The starting design was a 66-residue helical minibinder against the transcriptional regulator MraZ from the Patescibacteria group.

Target sequence: MVKMSRVGYYLGEYKHNLTAQNRLALPKRFRFEIESAEIVLAKGDGNWIEGFAVEKWKQIVQQFLTVPFTEAEGRNLRRRVFASAMLVELDAQGRIVIPDPLLIWVGLKGKVGEEVVVLGVGDHFEIWSSAQFEAQVVRKS

Starting design: MARRRDSPEFRRLAREAERLYRRARRSRNPAARRKARKAKDFIDDPETTVSDLRFFIEALRELIRQ

This is the structural model for those sequences.
Amino acid sequence: MVKMSRVGYYLGEYKHNLTAQNRLALPKRFRFEIESAEIVLAKGDGNWIEGFAVEKWKQIVQQFLTVPFTEAEGRNLRRRVFASAMLVELDAQGRIVIPDPLLIWVGLKGKVGEEVVVLGVGDHFEIWSSAQFEAQVVRKS
Amino acid sequence: MARRRDSPEFRRLAREAERLYRRARRSRNPAARRKARKAKDFIDDPETTVSDLRFFIEALRELIRQ
């Protein structure tokens, strides 16, 4: 198997906890890949959060905008991509505040102290409740 | 916690990381220089583990090749 480069990729899984004011520390190795303090969070196709460095998000958006608005696929894609996206910033301690709509989406609203999995998936990362990650990813593997 | 950074293994890897950083910061590629500086900052973080240090050493080796 070809050894993966460390630079330019989000790799591995990390366990952190949701802390006061719904803050989540991002892994040191993921913060290494984030050029600015700005991150886009969006709903996943299932009950997880997609996380992108803003520079990567801008590239992905360009691709989405090439799908014609006059087609149903293009309209549906634009609604999902833009309607769920929320810009957040890393604080001085490398944490982000997860917005309430996304906390609800992943089942973590009101659950400060709960374990969260931050998962590297190559060109971006995902945020899961530990319970959902165990149920949907670990058991089905 | 101070004992983590005082271990012989950590000290050896930290010396290697410093050597690699000195090479990477001289890269003609501005992106590689910025990334090398970030790696150095994370290496110097008091919470950095031996495992993190090994990760950043490999990242610095890659940046030298760029």

All structures and binding effects described here were computed, and none was measured.

The binder's second and third helices closed around target F32, which was touched by binder K35, K38, A39, F42, F56 and A59. Nearby, binder D45 and D52 formed salt bridges with target K28 and R29, respectively. Binder E62 lay along the target loop of S5, R6 and V7, while binder R34 and K35 paired with the target's acidic E35 and E33. This design was the first incumbent, the best so far, on which replacements were made.

Round 1. Carrying K38V/F42Y/S51W/F55E, the binder was predicted to be greatly impaired in binding relative to the incumbent. Binder K38 had hydrogen bonded to the backbone of target R31 and I34, which a valine side chain cannot do, and binder S51 and F55 had both met target R29. The variant could not be placed reliably, so its own contacts were unknown.

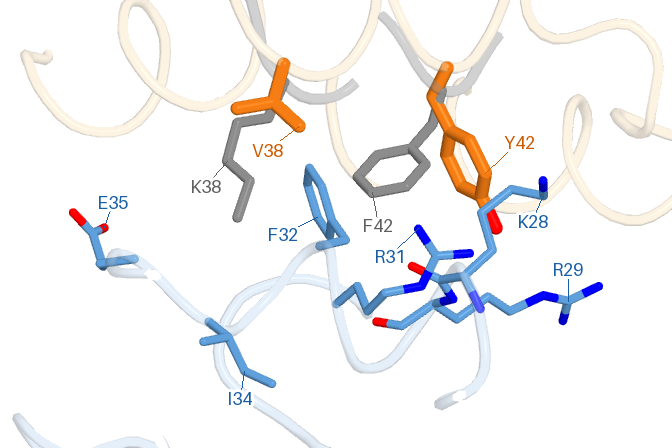
F42Y and K38V laid onto the incumbent's pose near target K28, R31 and F32, with old side chains gray, new ones orange and target residues blue. These views use one predicted model apiece and draw its polar contacts as dashes; the text goes by what most predictions agree on, which may be fewer bonds.

Round 2. With K38V/A39M/F42L/F55S, the modelled interaction was far weaker than the incumbent's. Binder K38, A39 and F42 had all touched target F32, and binder F55 had covered target R6 and R29. No dependable pose emerged, but reshaping the pocket while removing a nearby ring may have spoiled the fit.

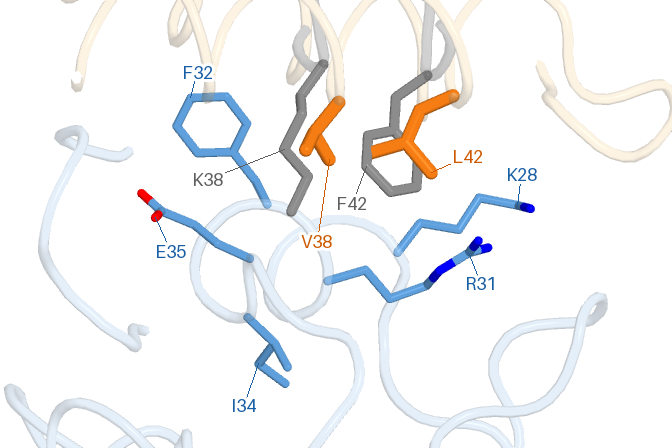
F42L and K38V beside target K28, R31, F32 and I34.

Round 3. The A39L/D45E/D52W/Q66F variant was predicted to bind much worse. Tryptophan removed the charge that had paired binder D52 with target R29, and leucine added bulk against target F32. Binder Q66 had made no lasting contact. With the new placement uncertain, no single replacement could be blamed.

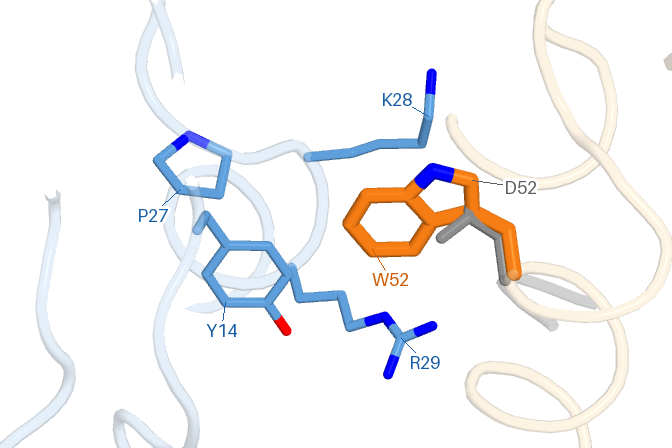
D52W laid onto the incumbent's pose, with target Y14, P27, K28 and R29.

Round 4. The binder with K38Y/F56Y was expected to bind far less avidly than the incumbent. Both original residues had flanked target F32, and the variant found no settled position. A rigid ring at 38 may have missed the backbone that lysine reached, or a hydroxyl at 56 may have been costly to bury.

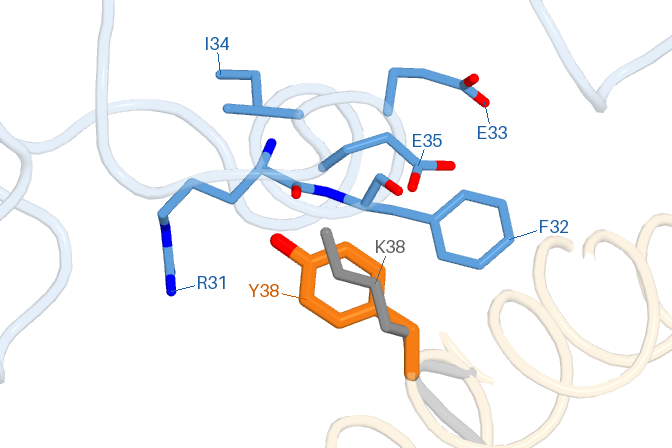
K38Y overlaid on the incumbent's pose, along target R31 to E35.

Round 5. Carrying F42R/F55W, the binder was severely impaired in computed binding. Binder F42 had rested against target K28, R31 and F32, so arginine there plausibly met repulsion from the basic side chains. Without a credible pose, the effect of the larger ring at 55 could not be separated out.

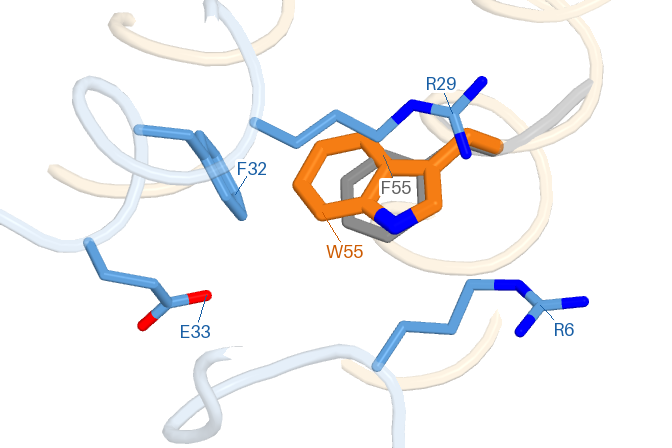
F55W laid onto the incumbent's pose, with target R6, R29 and F32.

Round 6. With K35L/D52E/F55H/E62R, the predicted interaction was much weaker than the incumbent's. Leucine could not keep the salt bridge from binder K35 to target E33. Binder E62 had hydrogen bonded to target S5 and the backbone of target R6 and V7, a setting likely to disfavor a positive charge. The new contacts were unresolved.

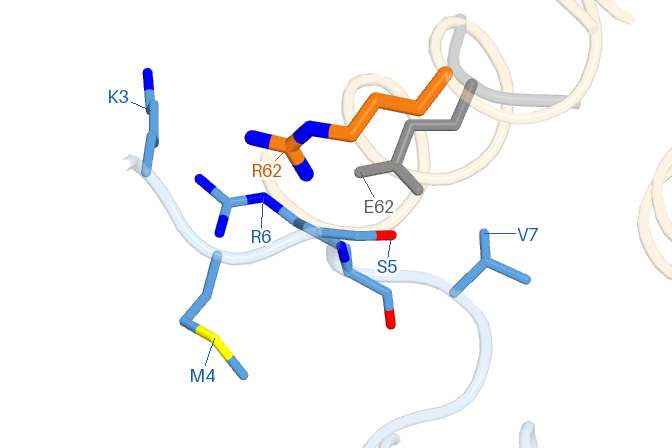
E62R overlaid on the incumbent's pose, along target K3 to V7.

Round 7. The K38I/A39L/D52E/E58Y variant bound far worse in the prediction. Isoleucine lacked the amine that binder K38 had offered the target backbone, glutamate lengthened the acid facing target R29, and tyrosine removed a negative charge beside target R6. Any of these, or crowding at 39, could have contributed, and no reliable complex distinguished them.

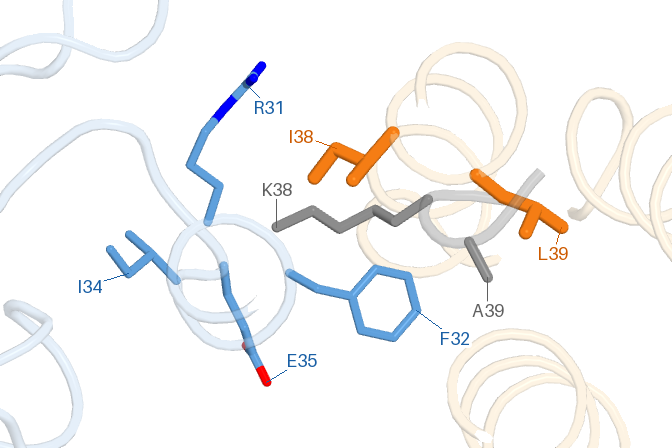
K38I and A39L beside target R31, F32, I34 and E35.

Round 8. The binder with K38F/F55E was expected to bind much less avidly than the incumbent. It gave up a hydrogen bond donor at 38 and the ring that had lain against target R6 and R29, and its placement was unclear. Those arginines may have been better served at 55 by a broad, flat surface than by an opposite charge.

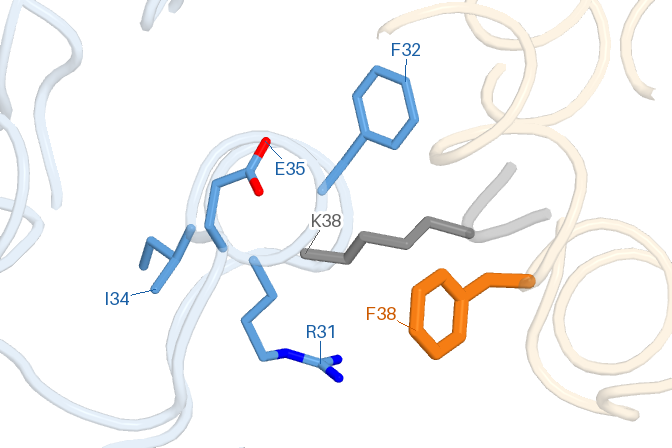
K38F laid onto the incumbent's pose, with target R31, F32, I34 and E35.

Round 9. Carrying K35F/A39F/F42L/S51A, the binder was predicted to be heavily impaired. The replacements removed the charge paired with target E33 and the hydroxyl beside target R29. The added rings may also have crowded target F32, though there was no trustworthy pose to confirm it.

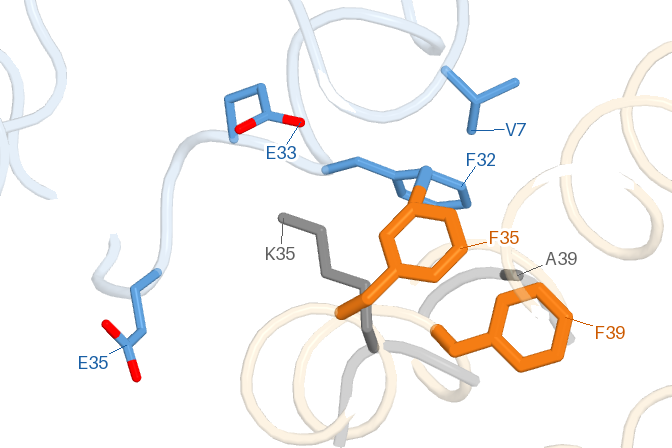
K35F and A39F near target V7, F32, E33 and E35.

Round 10. With K35F/A39L/F55Y/E62A, the computed interaction was far weaker than the incumbent's. Bulk again increased beside target F32, and alanine could not reproduce the side-chain hydrogen bonds from binder E62 to the target loop. Either might explain why the variant had no well-defined position.

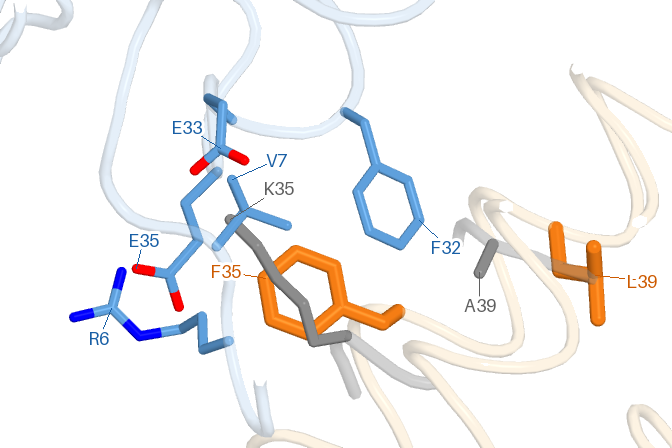
K35F and A39L near target R6, V7, F32 and E33.

Round 11. The R34K/K38R/A39L/S51A variant was predicted to bind worse, though by less than the earlier variants. Positive charge was preserved at binder 34, which had paired with target E35, and at 38. The pose remained uncertain, leaving bulk against target F32 and the missing hydroxyl near target R29 as possible causes.

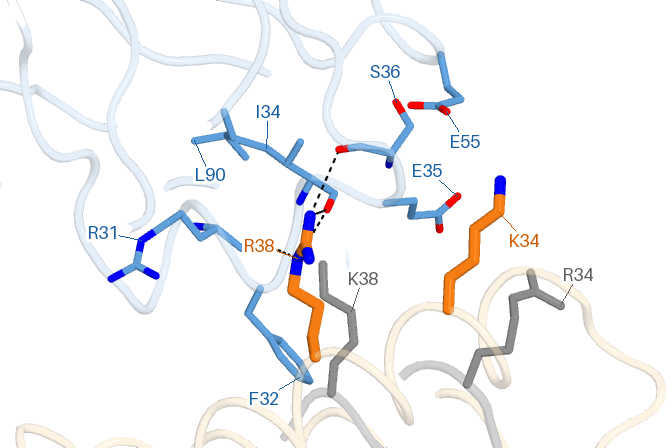
K38R and R34K with target R31, F32, I34, E35 and S36.

Round 12. The binder with R34A/F42M/E47D/F55V was expected to bind less avidly than the incumbent. Binder M42 kept the contacts with target K28, R31 and F32, and binder D47 turned a glancing contact with target K28 into a salt bridge. However, binder A34 lost target E35, and binder V55 reached target R29 but no longer R6. The salt bridge from binder D52 to target R29 also went, as did the packing of binder K35 and E58 against target E33 and R6. These losses apparently outweighed the gain.

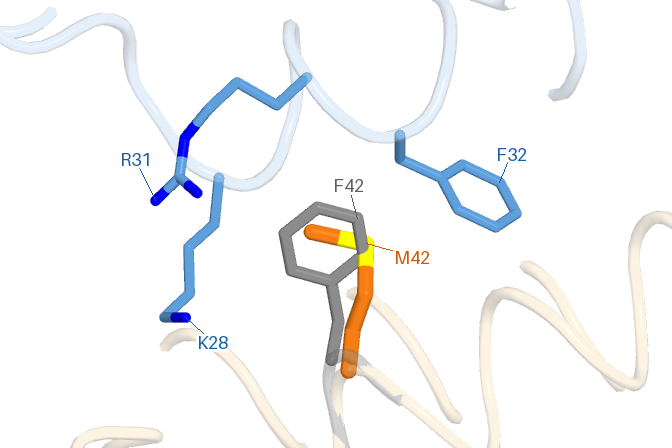
F42M against target K28, R31 and F32.

Round 13. Carrying K35A/E62R, the binder was greatly impaired in modelled binding. Binder K35 had leaned on target F32, hydrogen bonded to its backbone and paired with target E33. Shortening it came together with placing a like charge beside target R6, and no firm pose showed which mattered more.

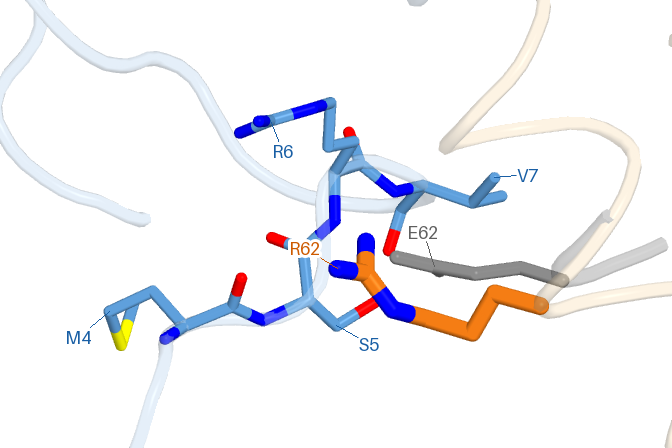
E62R laid onto the incumbent's pose, with target M4, S5, R6 and V7.

Round 14. With R34E/A39Q/F56I/E62I, the predicted interaction was much weaker than the incumbent's. The variant could not be positioned with confidence. In the old arrangement it would have set an acid against target E35, altered the pocket around target F32 and offered the target loop a side chain unable to hydrogen bond, all plausibly unfavorable.

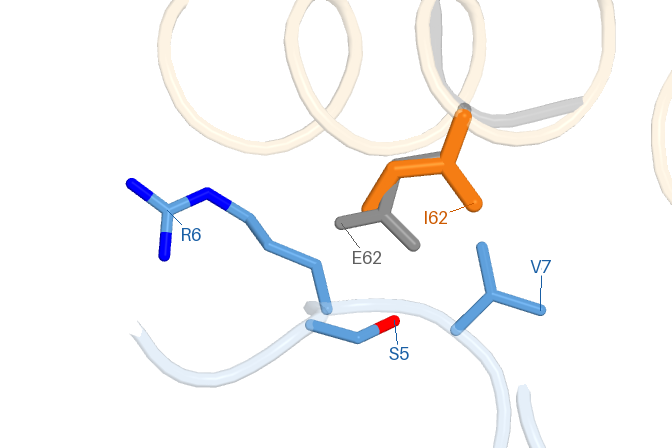
E62I overlaid on the incumbent's pose, with target S5, R6 and V7.

Round 15. The K38R/F42L variant was predicted to bind better, and it became the incumbent. Binder K38 had hydrogen bonded to the backbone of target R31 and I34. Arginine bonded instead to that of target F32 and I34 and lay along target F32, I34 and E35, perhaps helped by its longer reach and broad guanidinium group. Binder L42 still touched target K28, R31 and F32, so those contacts did not need a ring. Elsewhere, binder D45 gained packing against target K28, while binder K35 lost its packing against target E33.

Neither replacement was tested alone. Both had appeared in losing variants, always with a larger residue at 39, which suggested that their companions had driven those losses.

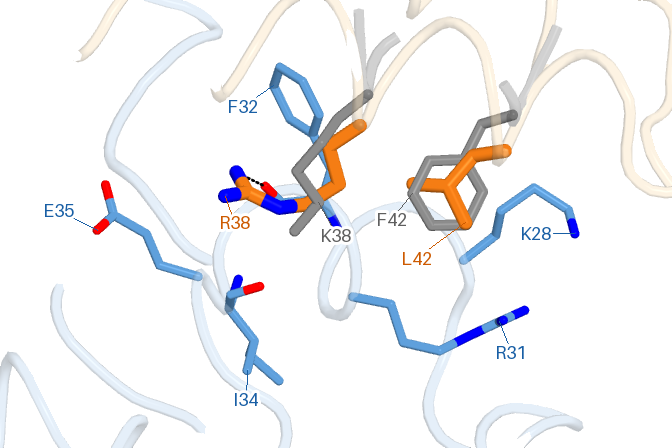
K38R and F42L with target K28, R31, F32, I34 and E35.

Round 16. The binder with D45T/F56L was expected to bind far less avidly than the new incumbent. There, binder D45 formed salt bridges with target K28 and R31, which neutral threonine could not do. Leucine at 56 may also have covered target K28 and F32 less fully than the ring had, although the new contacts were undetermined.

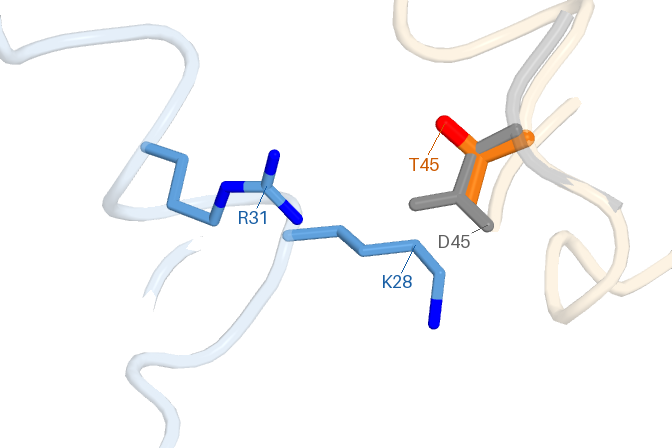
D45T beside target K28 and R31.

Round 17. Carrying A39W/E62W, the binder was predicted to be severely impaired relative to the incumbent. An indole replaced both the methyl group against target F32 and the carboxylate at the target loop. No convincing pose resulted, possibly through crowding and lost hydrogen bonds.

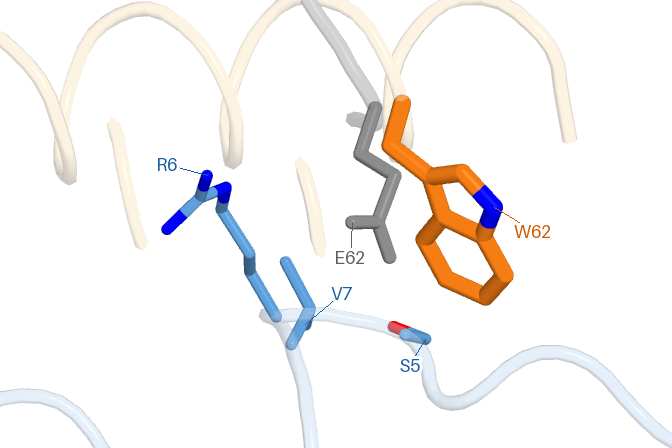
E62W laid onto the incumbent's pose, with target S5, R6 and V7.

Round 18. With R38H/F55V/L63F/Q66M, the modelled interaction was far weaker than the incumbent's. Histidine probably lacked arginine's reach to the backbone of target F32 and I34, and valine offered less surface to target R6 and R29. Binder L63 had touched target V7 and binder Q66 had only grazed it, but the uncertain pose left their roles open.

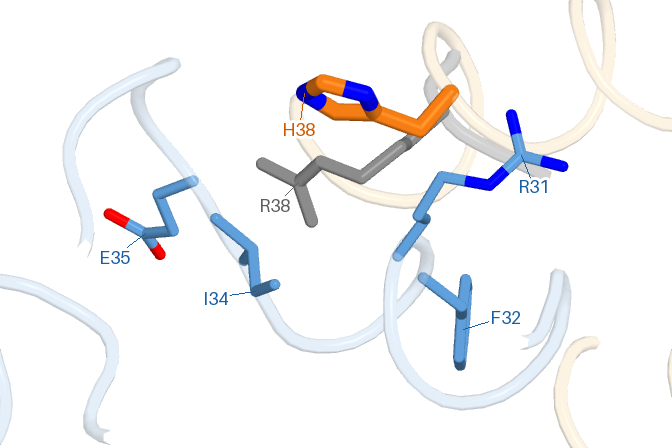
R38H overlaid on the incumbent's pose, with target R31, F32, I34 and E35.

Round 19. The K35M/D45E/F55W/L63I variant was predicted to bind far better, and it became the incumbent. Binder W55 retained target R6 and R29 and also reached target F32, while binder I63 met that same ring where leucine had met target V7. Binder M35 stayed against target F32 but gave up lysine's polar bonds and its contact with target V7. Binder E45 kept the salt bridges to target K28 and R31, though not the packing against K28.

Target K28 also gained a salt bridge from binder E47 and hydrogen bonds from binder T48 and the backbone of binder L42, while binder R38 lost its hydrogen bond to target I34. A fuller nonpolar enclosure of target F32 and more polar partners for target K28 may explain the improvement, but no replacement could be credited alone.

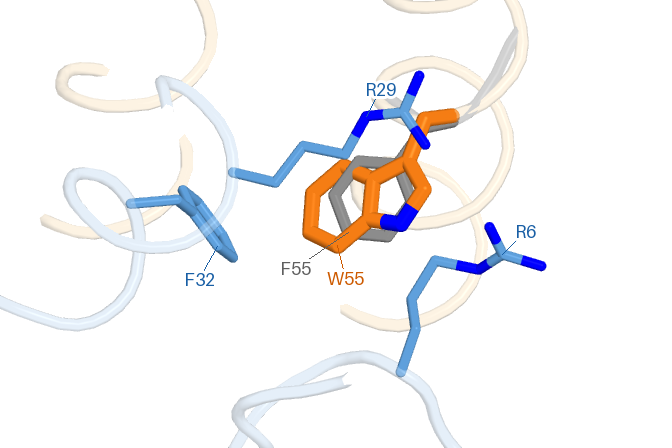
F55W against target R6, R29 and F32.

The best design overall carried K35M/K38R/F42L/D45E/F55W/L63I, from rounds 15 and 19. It was predicted to bind far better than the start, with a confidently modelled interface.

Final design: MARRRDSPEFRRLAREAERLYRRARRSRNPAARRMARRAKDLIDEPETTVSDLRWFIEALREIIRQ

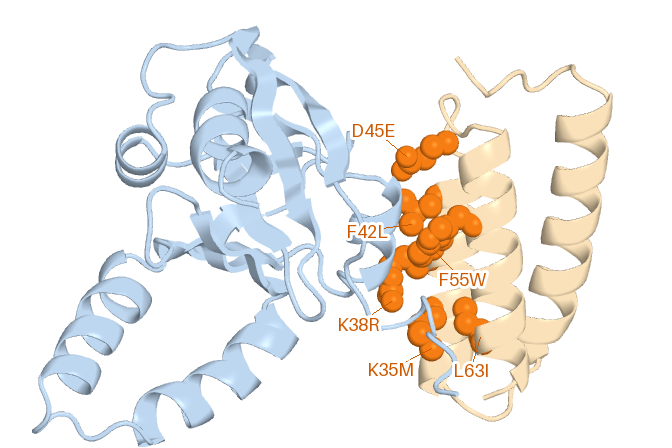
The whole final complex, with the target pale blue, the binder pale orange and side chains that differ from the start as orange spheres.

The predictions favored a close-fitting, largely nonpolar pocket around target F32, built from binder M35, A39, L42, W55, F56, A59 and I63. They favored a long hydrogen bond donor at binder 38, here arginine, to reach the target backbone, and a broad ring at 55 to span target R6, R29 and F32. Around the pocket they favored complementary polar groups: binder E45, E47, T48, S51 and D52 for the target's basic K28, R29 and R31, binder E62 for the target's S5 to V7 loop, and binder R34 for target E35.

Because replacements always came in groups, and several appeared in both losing and winning variants, the cautions are inferences. On the binder, the predictions went against enlarging A39, replacing F56, S51, D52 or E62, shrinking the ring at 55, putting a branched or aromatic residue at 38, removing the acid at 45, and bringing positive charge to 42 or 62, beside the target's own basic residues.